# Notebook: a minibinder against a Sphingomonadales dehydrogenase-like domain

## The covered surface and the starting contacts

The surface under study combines a stretch of helix, an exposed strand edge and the loops that link them. It offers greasy side chains, a few polar and charged groups, and loop backbone that is open to hydrogen bonds. It belongs to a short chain dehydrogenase-like proteobacteria domain-containing protein from Sphingomonadales, and the chain used here may be one domain of it. The binder is a 90-residue minibinder. Everything below, structures and outcomes alike, is a computational prediction; no assay stands behind it.

Target sequence: MTILRVEGLPEGALDAAAAFHTIWLPRALAQLPPRSGEGDHAQHGGGESPSRESPPPAAAPPPPPRAGEDLVIVFPPATHEHRGWRLAAVQNLARVAAPLRVNGIAANDETAIARTLAFLQDAPGVTGQVLEVGPR

Starting binder sequence: GKKVEVKKYEIDPYNIKIKLKDSKGEEYELNGNIDYDPDYEDSPEYEKKIAKDFRKLLEFKVPDVDPKSLDNFEKIILKILEEYKKKKKQ

Backbone model:
Amino acid sequence: MTILRVEGLPEGALDAAAAFHTIWLPRALAQLPPRSGEGDHAQHGGGESPSRESPPPAAAPPPPPRAGEDLVIVFPPATHEHRGWRLAAVQNLARVAAPLRVNGIAANDETAIARTLAFLQDAPGVTGQVLEVGPR
Amino acid sequence: GKKVEVKKYEIDPYNIKIKLKDSKGEEYELNGNIDYDPDYEDSPEYEKKIAKDFRKLLEFKVPDVDPKSLDNFEKIILKILEEYKKKKKQ
């Protein structure tokens, strides 16, 4: 399970969402393996120009099955106005990462974060959730 | 404990989203991957496993939830998933 800790976001929801998508989304995507269909540059990029007449070398072995780790994004606690954009971002990442899971945790207490991570390990069907942890 | 009721659900090839309301009017949204393991999804245990995971998620989010509401929630999720599986096979 890979953990990405988000920090330094602006306080306003619009600015925070923009900053997350500019700064943190590329980092989140970098933790995920490329999808087979999206990374179809195998061997030669032949999808665009299939007319090249080179004898193929023995084809490289197919990429391994989607190997990688589930992703958890740890957000700081925030007001309710951030719930919508955080959930949407995590859901979109979860869709891209399937069958790997992407979830969010909104918390600032390390014990609460660790407890939530343990829960996610024991519930493999849970993806695309932002879990707000604590009495807030 | 709190009573919880399923208000709405949406299901697509990769995901199920469930909207819930508790007895105090607070709303929750749960999301889960329903295309988690392609080799396992043909098993009759697949839908039961996902429903149990959704039950665990509800219990995690609403720790004082009434056990009868948890039982009912799990049954509703299982029914939704089983109906979706039948439509996929048609």

In the starting model, two parts of the binder do most of the work. On helix 1, binder residues L57 and F60 form a greasy patch. L57 packs against F119, V126 and Q129 of the target, and F60 against T116, F119 and L131. Around them, D53 hydrogen-bonds to the backbone of G125, K56 to the backbone of D122, and K61 to Q129, while K49 rests on P124. On strand 3, N31 packs on Q91 and G128 and makes a backbone hydrogen bond to Q129, while N33 pairs backbone to backbone with G125 and packs on T127. The loop residue Y36 sits on P124. This design is the first current lead.

## Helix 1 and strand 3

The first variant joins two helix 1 mutations, K49R and L57H. For the binder in complex with the target, K49R/L57H is predicted to be an affinity-reducing change, so the current lead stays. In the lead, K49 packs on P124 and L57 on F119, V126 and Q129. The variant has no reliably modelled pose, so its new contacts can't be read. K49R keeps the positive charge, while L57H puts a more polar side chain into a greasy pocket, which may be part of the trouble. The pair doesn't separate the two effects.

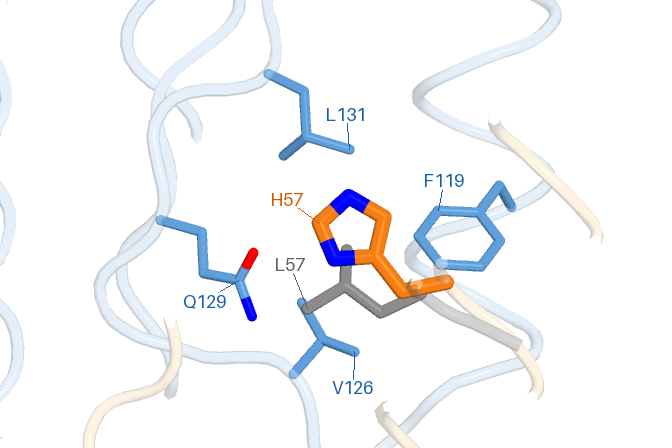
Close-up of L57H, with the old side chain in gray, the new one in orange and target residues F119, V126, Q129 and L131 in blue. Here and below, any dashes link polar atoms that lie close in one sampled model; the discussion ignores those that don't recur across predictions.

The next variant changes neighbors on strand 3, N31E and G32N. According to the prediction, N31E/G32N binds the target worse than the current lead, which is kept. N31 packs on Q91 and G128 and bonds through its backbone to Q129; G32 only grazes G125, T127 and Q129. Again the model settles on no dependable placement. Both mutations add bulk and one adds negative charge on a strand lying close to the target, so crowding is a plausible cause, though neither mutation is tested alone.

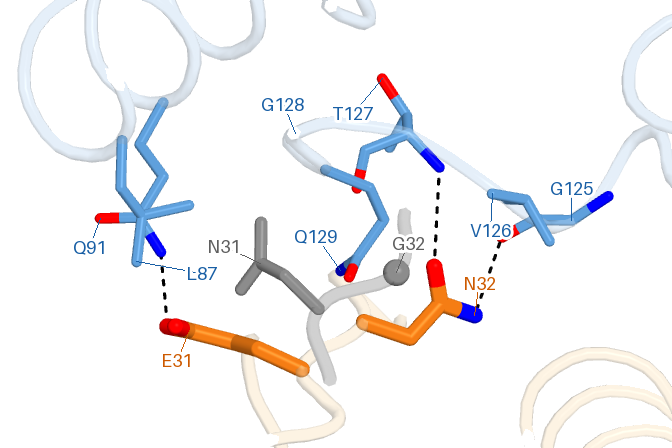
Close-up of N31E and G32N, with target residues L87, Q91, G125, V126, T127, G128 and Q129.

K49G returns to helix 1 with a single mutation. If K49G is made, binding to the target is likely to be comparable, and the current lead is unchanged. The lysine's packing on P124 disappears, and glycine, having no side chain, puts nothing lasting in its place. The inference is that this contact contributes little.

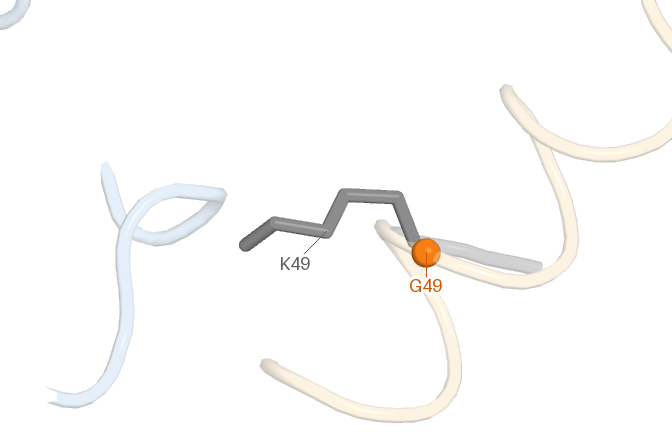
Close-up of K49G, with the old binder laid onto the new pose and no target residue close enough to be drawn.

Y36F and F60L come together, one in the loop and one on helix 1. Regarding the target, the Y36F/F60L variant is modelled as a worse binder than the current lead, which remains in place. Y36 packs on P124, and F60 on T116, F119 and L131. The variant's own pose is too uncertain to interpret. Leucine is smaller than phenylalanine and not aromatic, so F60L probably fills the greasy patch less well, but Y36F also removes a hydroxyl and could share the blame.

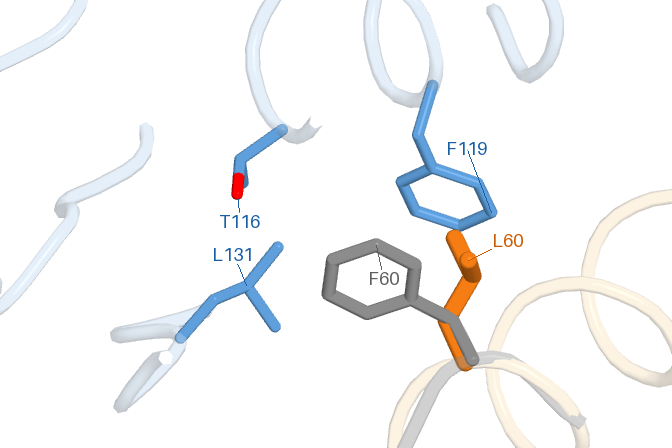
Close-up of F60L, with the variant laid onto the earlier design's pose and target residues T116, F119 and L131 shown.

## The strand edge and the loop

K17V on strand 2 and E29H on strand 3 are made together. Following K17V/E29H, this binder is expected to bind the target as tightly as the current lead, and the lead stands. The contacts at stake are light: K17 brushes Q91, and E29 brushes L87, Q91 and Q129. Afterward V17 has no lasting contact and H29 only grazes Q129. Little was held here, so little seems to be lost.

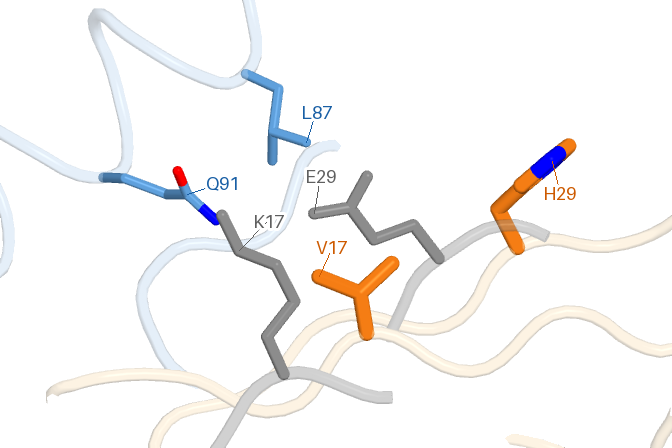
Close-up of E29H and K17V, with target residues L87 and Q91.

D35S is a single loop mutation. Summary for D35S: a neutral change, by prediction, with the current lead retained. D35 makes only a passing contact with P99, and the shorter, uncharged serine makes none that lasts. In this pose, the aspartate's charge appears to have no important partner.

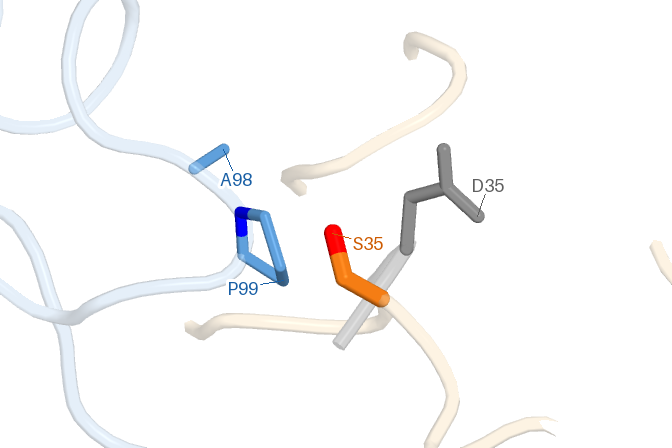
Close-up of D35S, with target residues A98 and P99.

The next variant pairs D39E in the loop with K49S on helix 1. For the binder in complex with the target, D39E/K49S is predicted to be an affinity-enhancing change, and it becomes the current lead. The contacts don't explain the gain. Position 39 has no steady contact before or after, S49 gives up the lysine's packing on P124, and D53 loses its packing on G125. Since K49G alone is neutral, losing the lysine is not an obvious source of improvement, and the pair leaves the credit undivided.

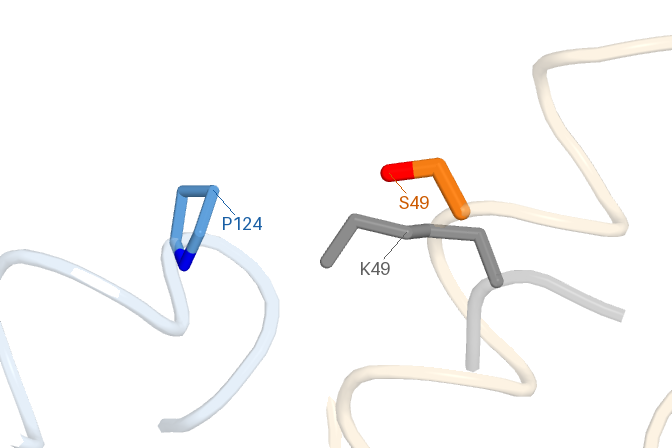
Close-up of K49S, with target residue P124.

E29K on strand 3 and D53N on helix 1 are tried on this new lead. According to the prediction, E29K/D53N binds the target far worse than the current lead, which is kept. In the lead, E29 hydrogen-bonds to Q91, while D53 packs on A123 and hydrogen-bonds to the backbone of G125. No trustworthy pose survives the double mutation. Together the mutations strip two negative charges and add a positive one, a shift that may suit this surface badly, but the model doesn't show which position matters more.

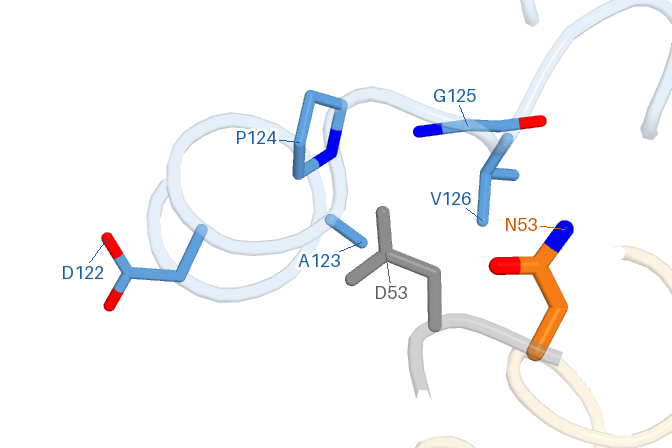
Close-up of D53N, with target residues D122, A123, P124, G125 and V126.

## Strand 2 and the turn through Y36

I16L on strand 2 is combined with P38Y in the loop. If I16L/P38Y is made, binding to the target is likely to be poorer, so the current lead is unchanged. Neither position has a steady target contact before or after. The whole pose shifts, however: D53 regains packing on G125, while N33 loses its hydrogen bond to the backbone of P99. That lost bond may contribute, but the contacts don't settle the matter.

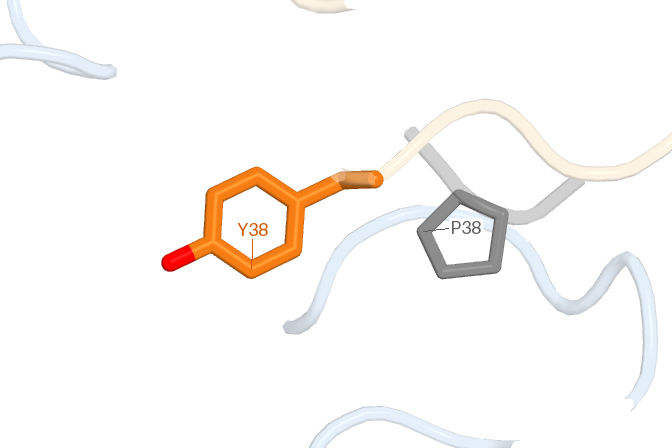
Close-up of P38Y, with the old binder laid onto the new pose and no target residue close enough to be drawn.

Y36V tests the loop tyrosine alone. Regarding the target, the Y36V variant is predicted to be a worse binder than the current lead, which holds its place. In this lead Y36 has no steady target contact, and V36 has none either. The pose moves and D53 again packs on G125, which doesn't account for the loss. Valine is smaller and lacks the aromatic ring and hydroxyl, so the tyrosine may help to support the loop itself.

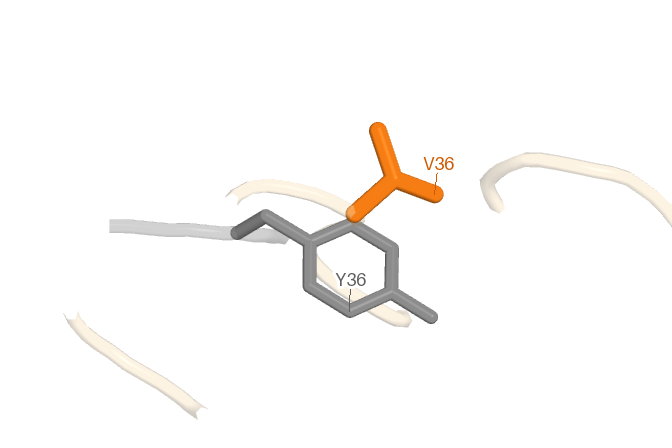
Close-up of Y36V, with the old binder laid onto the new pose and no target residue close enough to be drawn.

## Strands 2 and 3 along the target's edge

L20V on strand 2 and N33K on strand 3 are made together. Following L20V/N33K, this binder is expected to bind the target far more tightly, and the variant becomes the current lead. Position 20 touches nothing steadily in either form. K33 keeps what N33 had, namely the hydrogen bond to the backbone of P99, the backbone pairing with G125 and the packing on G125 and T127, and adds packing on R101. Elsewhere E29 gains a backbone hydrogen bond to Q129, N31 a hydrogen bond to Q91, and D53 its packing on G125. The longer lysine probably covers more of the target, although L20V is not ruled out as a contributor.

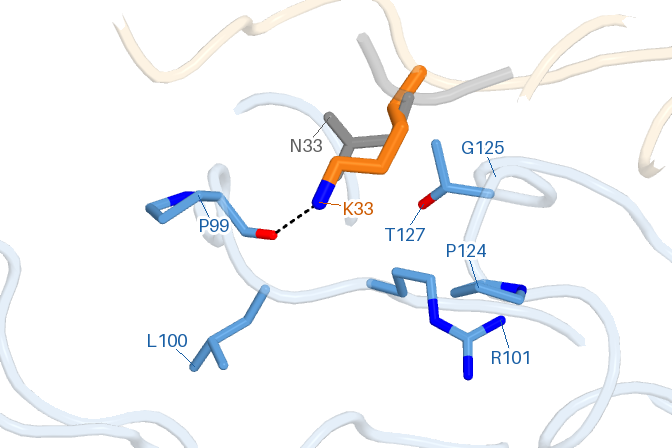
Close-up of N33K, with target residues P99, L100, R101, P124, G125 and T127.

L30M and N31T sit side by side on strand 3. Summary for L30M/N31T: a neutral change, as modelled, and the current lead stays. Position 30 merely skims Q129 in both forms. N31 hydrogen-bonds to Q91, packs on G128 and Q129 and makes a backbone hydrogen bond to Q129; T31 hydrogen-bonds to Q91 and Q129, pairs through its backbone with T127 and packs on T127 and G128. Y14 gains packing on A98 and K17 a hydrogen bond to Q91, while K61 loses its packing on L131. Threonine, like asparagine, is small and polar, which fits the even result.

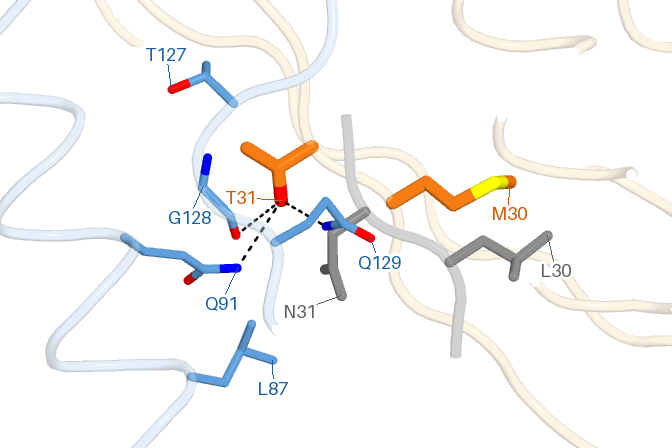
Close-up of N31T and L30M, with target residues L87, Q91, T127, G128 and Q129.

N15L is a single mutation on strand 2. For the binder in complex with the target, N15L is predicted to be a strongly affinity-enhancing change, and it is carried forward as the current lead. N15 only grazes R95, whereas L15 packs on Q91, R95 and T127. Y14 gains packing on A98, and K17 a hydrogen bond to Q91, though K17 also comes near the like-charged R95. In exchange, N31 loses its hydrogen bond to Q91 and K33 its packing on T127. The likely reason for the gain is that a greasy side chain buries itself better here than a polar one.

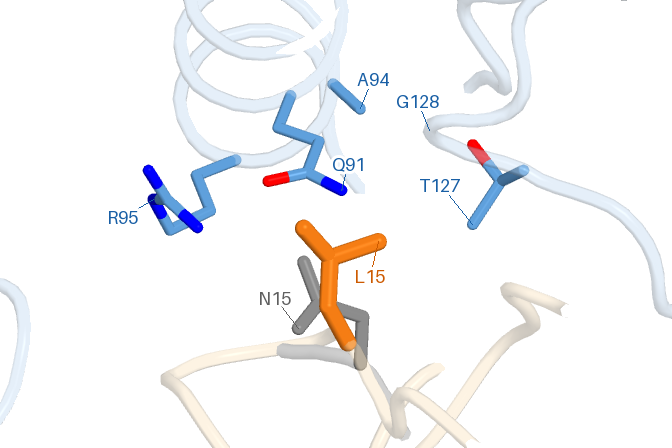
Close-up of N15L, with the old binder laid onto the new pose and target residues Q91, A94, R95, T127 and G128 shown.

## Backbone, charge and bulk across the interface

E29P on strand 3 and L57P on helix 1 both introduce proline. According to the prediction, E29P/L57P binds the target far worse than the current lead, which is retained. E29 hydrogen-bonds to Q91 through its side chain and to Q129 through its backbone; L57 packs on F119, V126 and Q129. The variant yields no pose worth reading. Proline lacks the backbone N–H and fits poorly inside strands and helices, so both elements are probably disturbed, in proportions the pair can't reveal.

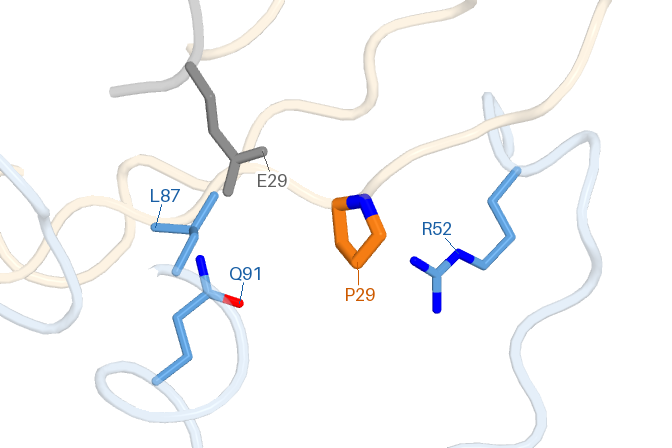
Close-up of E29P, with the variant laid onto the earlier design's pose and target residues R52, L87 and Q91 shown.

D12Q on strand 1 is joined with K17R on strand 2. If D12Q/K17R is made, binding to the target is likely to be comparable, leaving the current lead as it is. D12 packs on R95 and forms a salt bridge with it; Q12 keeps a hydrogen bond to R95 but not the charge pairing. K17 packs on and hydrogen-bonds to Q91, near the like charge of R95, while R17 only brushes Q91. N31 gains a hydrogen bond to Q91, which may help to offset these losses.

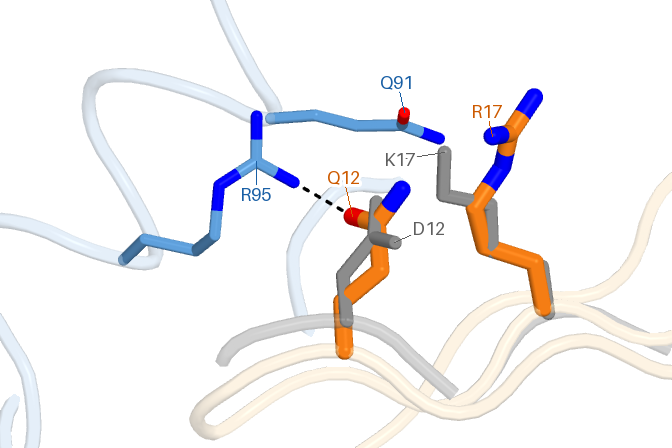
Close-up of D12Q and K17R, with the old binder laid onto the new pose and target residues Q91 and R95 shown.

L57W changes the center of the helix 1 patch by itself. Regarding the target, the L57W variant is modelled as a far worse binder than the current lead, which is kept. W57 still packs on F119, V126 and Q129 and even adds L131, and D53 gains packing on P124. But K56 loses its packing on F119, and K61 its packing on L131. Tryptophan is much larger than leucine, so it may crowd its neighbors out of a pocket that leucine fits.

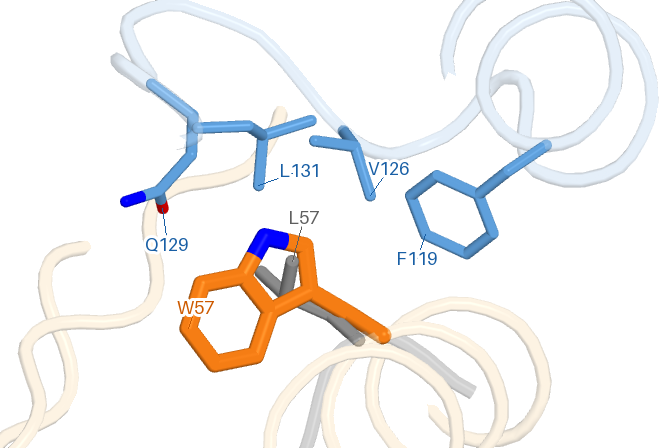
Close-up of L57W, with target residues F119, V126, Q129 and L131.

## The best design

The best design overall is the lead established by N15L. It differs from the start by N15L, L20V, N33K, D39E and K49S, and it is predicted to bind far better than the starting binder.

Best binder sequence: GKKVEVKKYEIDPYLIKIKVKDSKGEEYELNGKIDYDPEYEDSPEYEKSIAKDFRKLLEFKVPDVDPKSLDNFEKIILKILEEYKKKKKQ

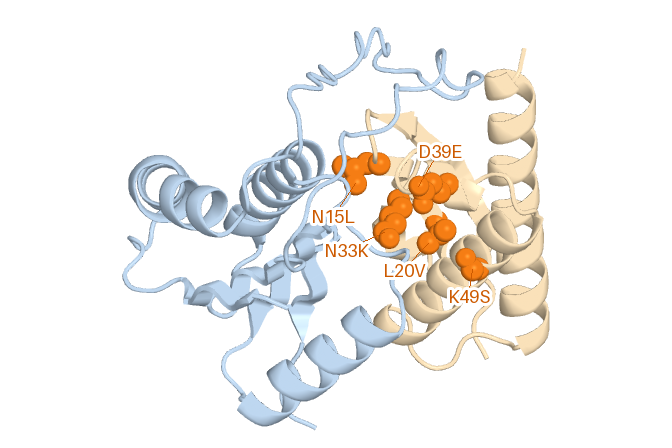
The whole final complex, with the target in pale blue, the binder in pale orange and the side chains that differ from the start as orange spheres.

## What this target wants from a binder

The predictions favor a greasy helix 1 patch set against F119, V126 and L131. Leucine looks best at position 57: tryptophan alone is far worse, and histidine and proline also fare badly, though each came with a second mutation. An aromatic residue at position 60 is a sensible choice, with the caution that F60L was tested only beside Y36F. D53 is worth keeping for its hydrogen bond to the backbone of G125, although D53N was never tried alone.

Along the strand edge, the predictions favor a greasy residue at position 15, where leucine covers Q91, R95 and T127. They also favor a long, positively charged one at 33, able to reach the backbone around P124 and pack on R101, with L20V as a possible partner in that gain. Position 31 appears content with a small polar side chain; the bulkier, charged glutamate did poorly alongside G32N. At 29, histidine was tolerated beside K17V in an early lead, while lysine and proline each appeared in much weaker pairs, so keeping glutamate is the cautious choice.

Tyrosine at 36 seems worth preserving, since valine alone is worse. Position 49 needs no lysine, and 12 and 17 tolerate the polar swaps tried together. Above all, the predictions advise against oversized side chains in the helix 1 pocket and proline within the pairing strand or the helix.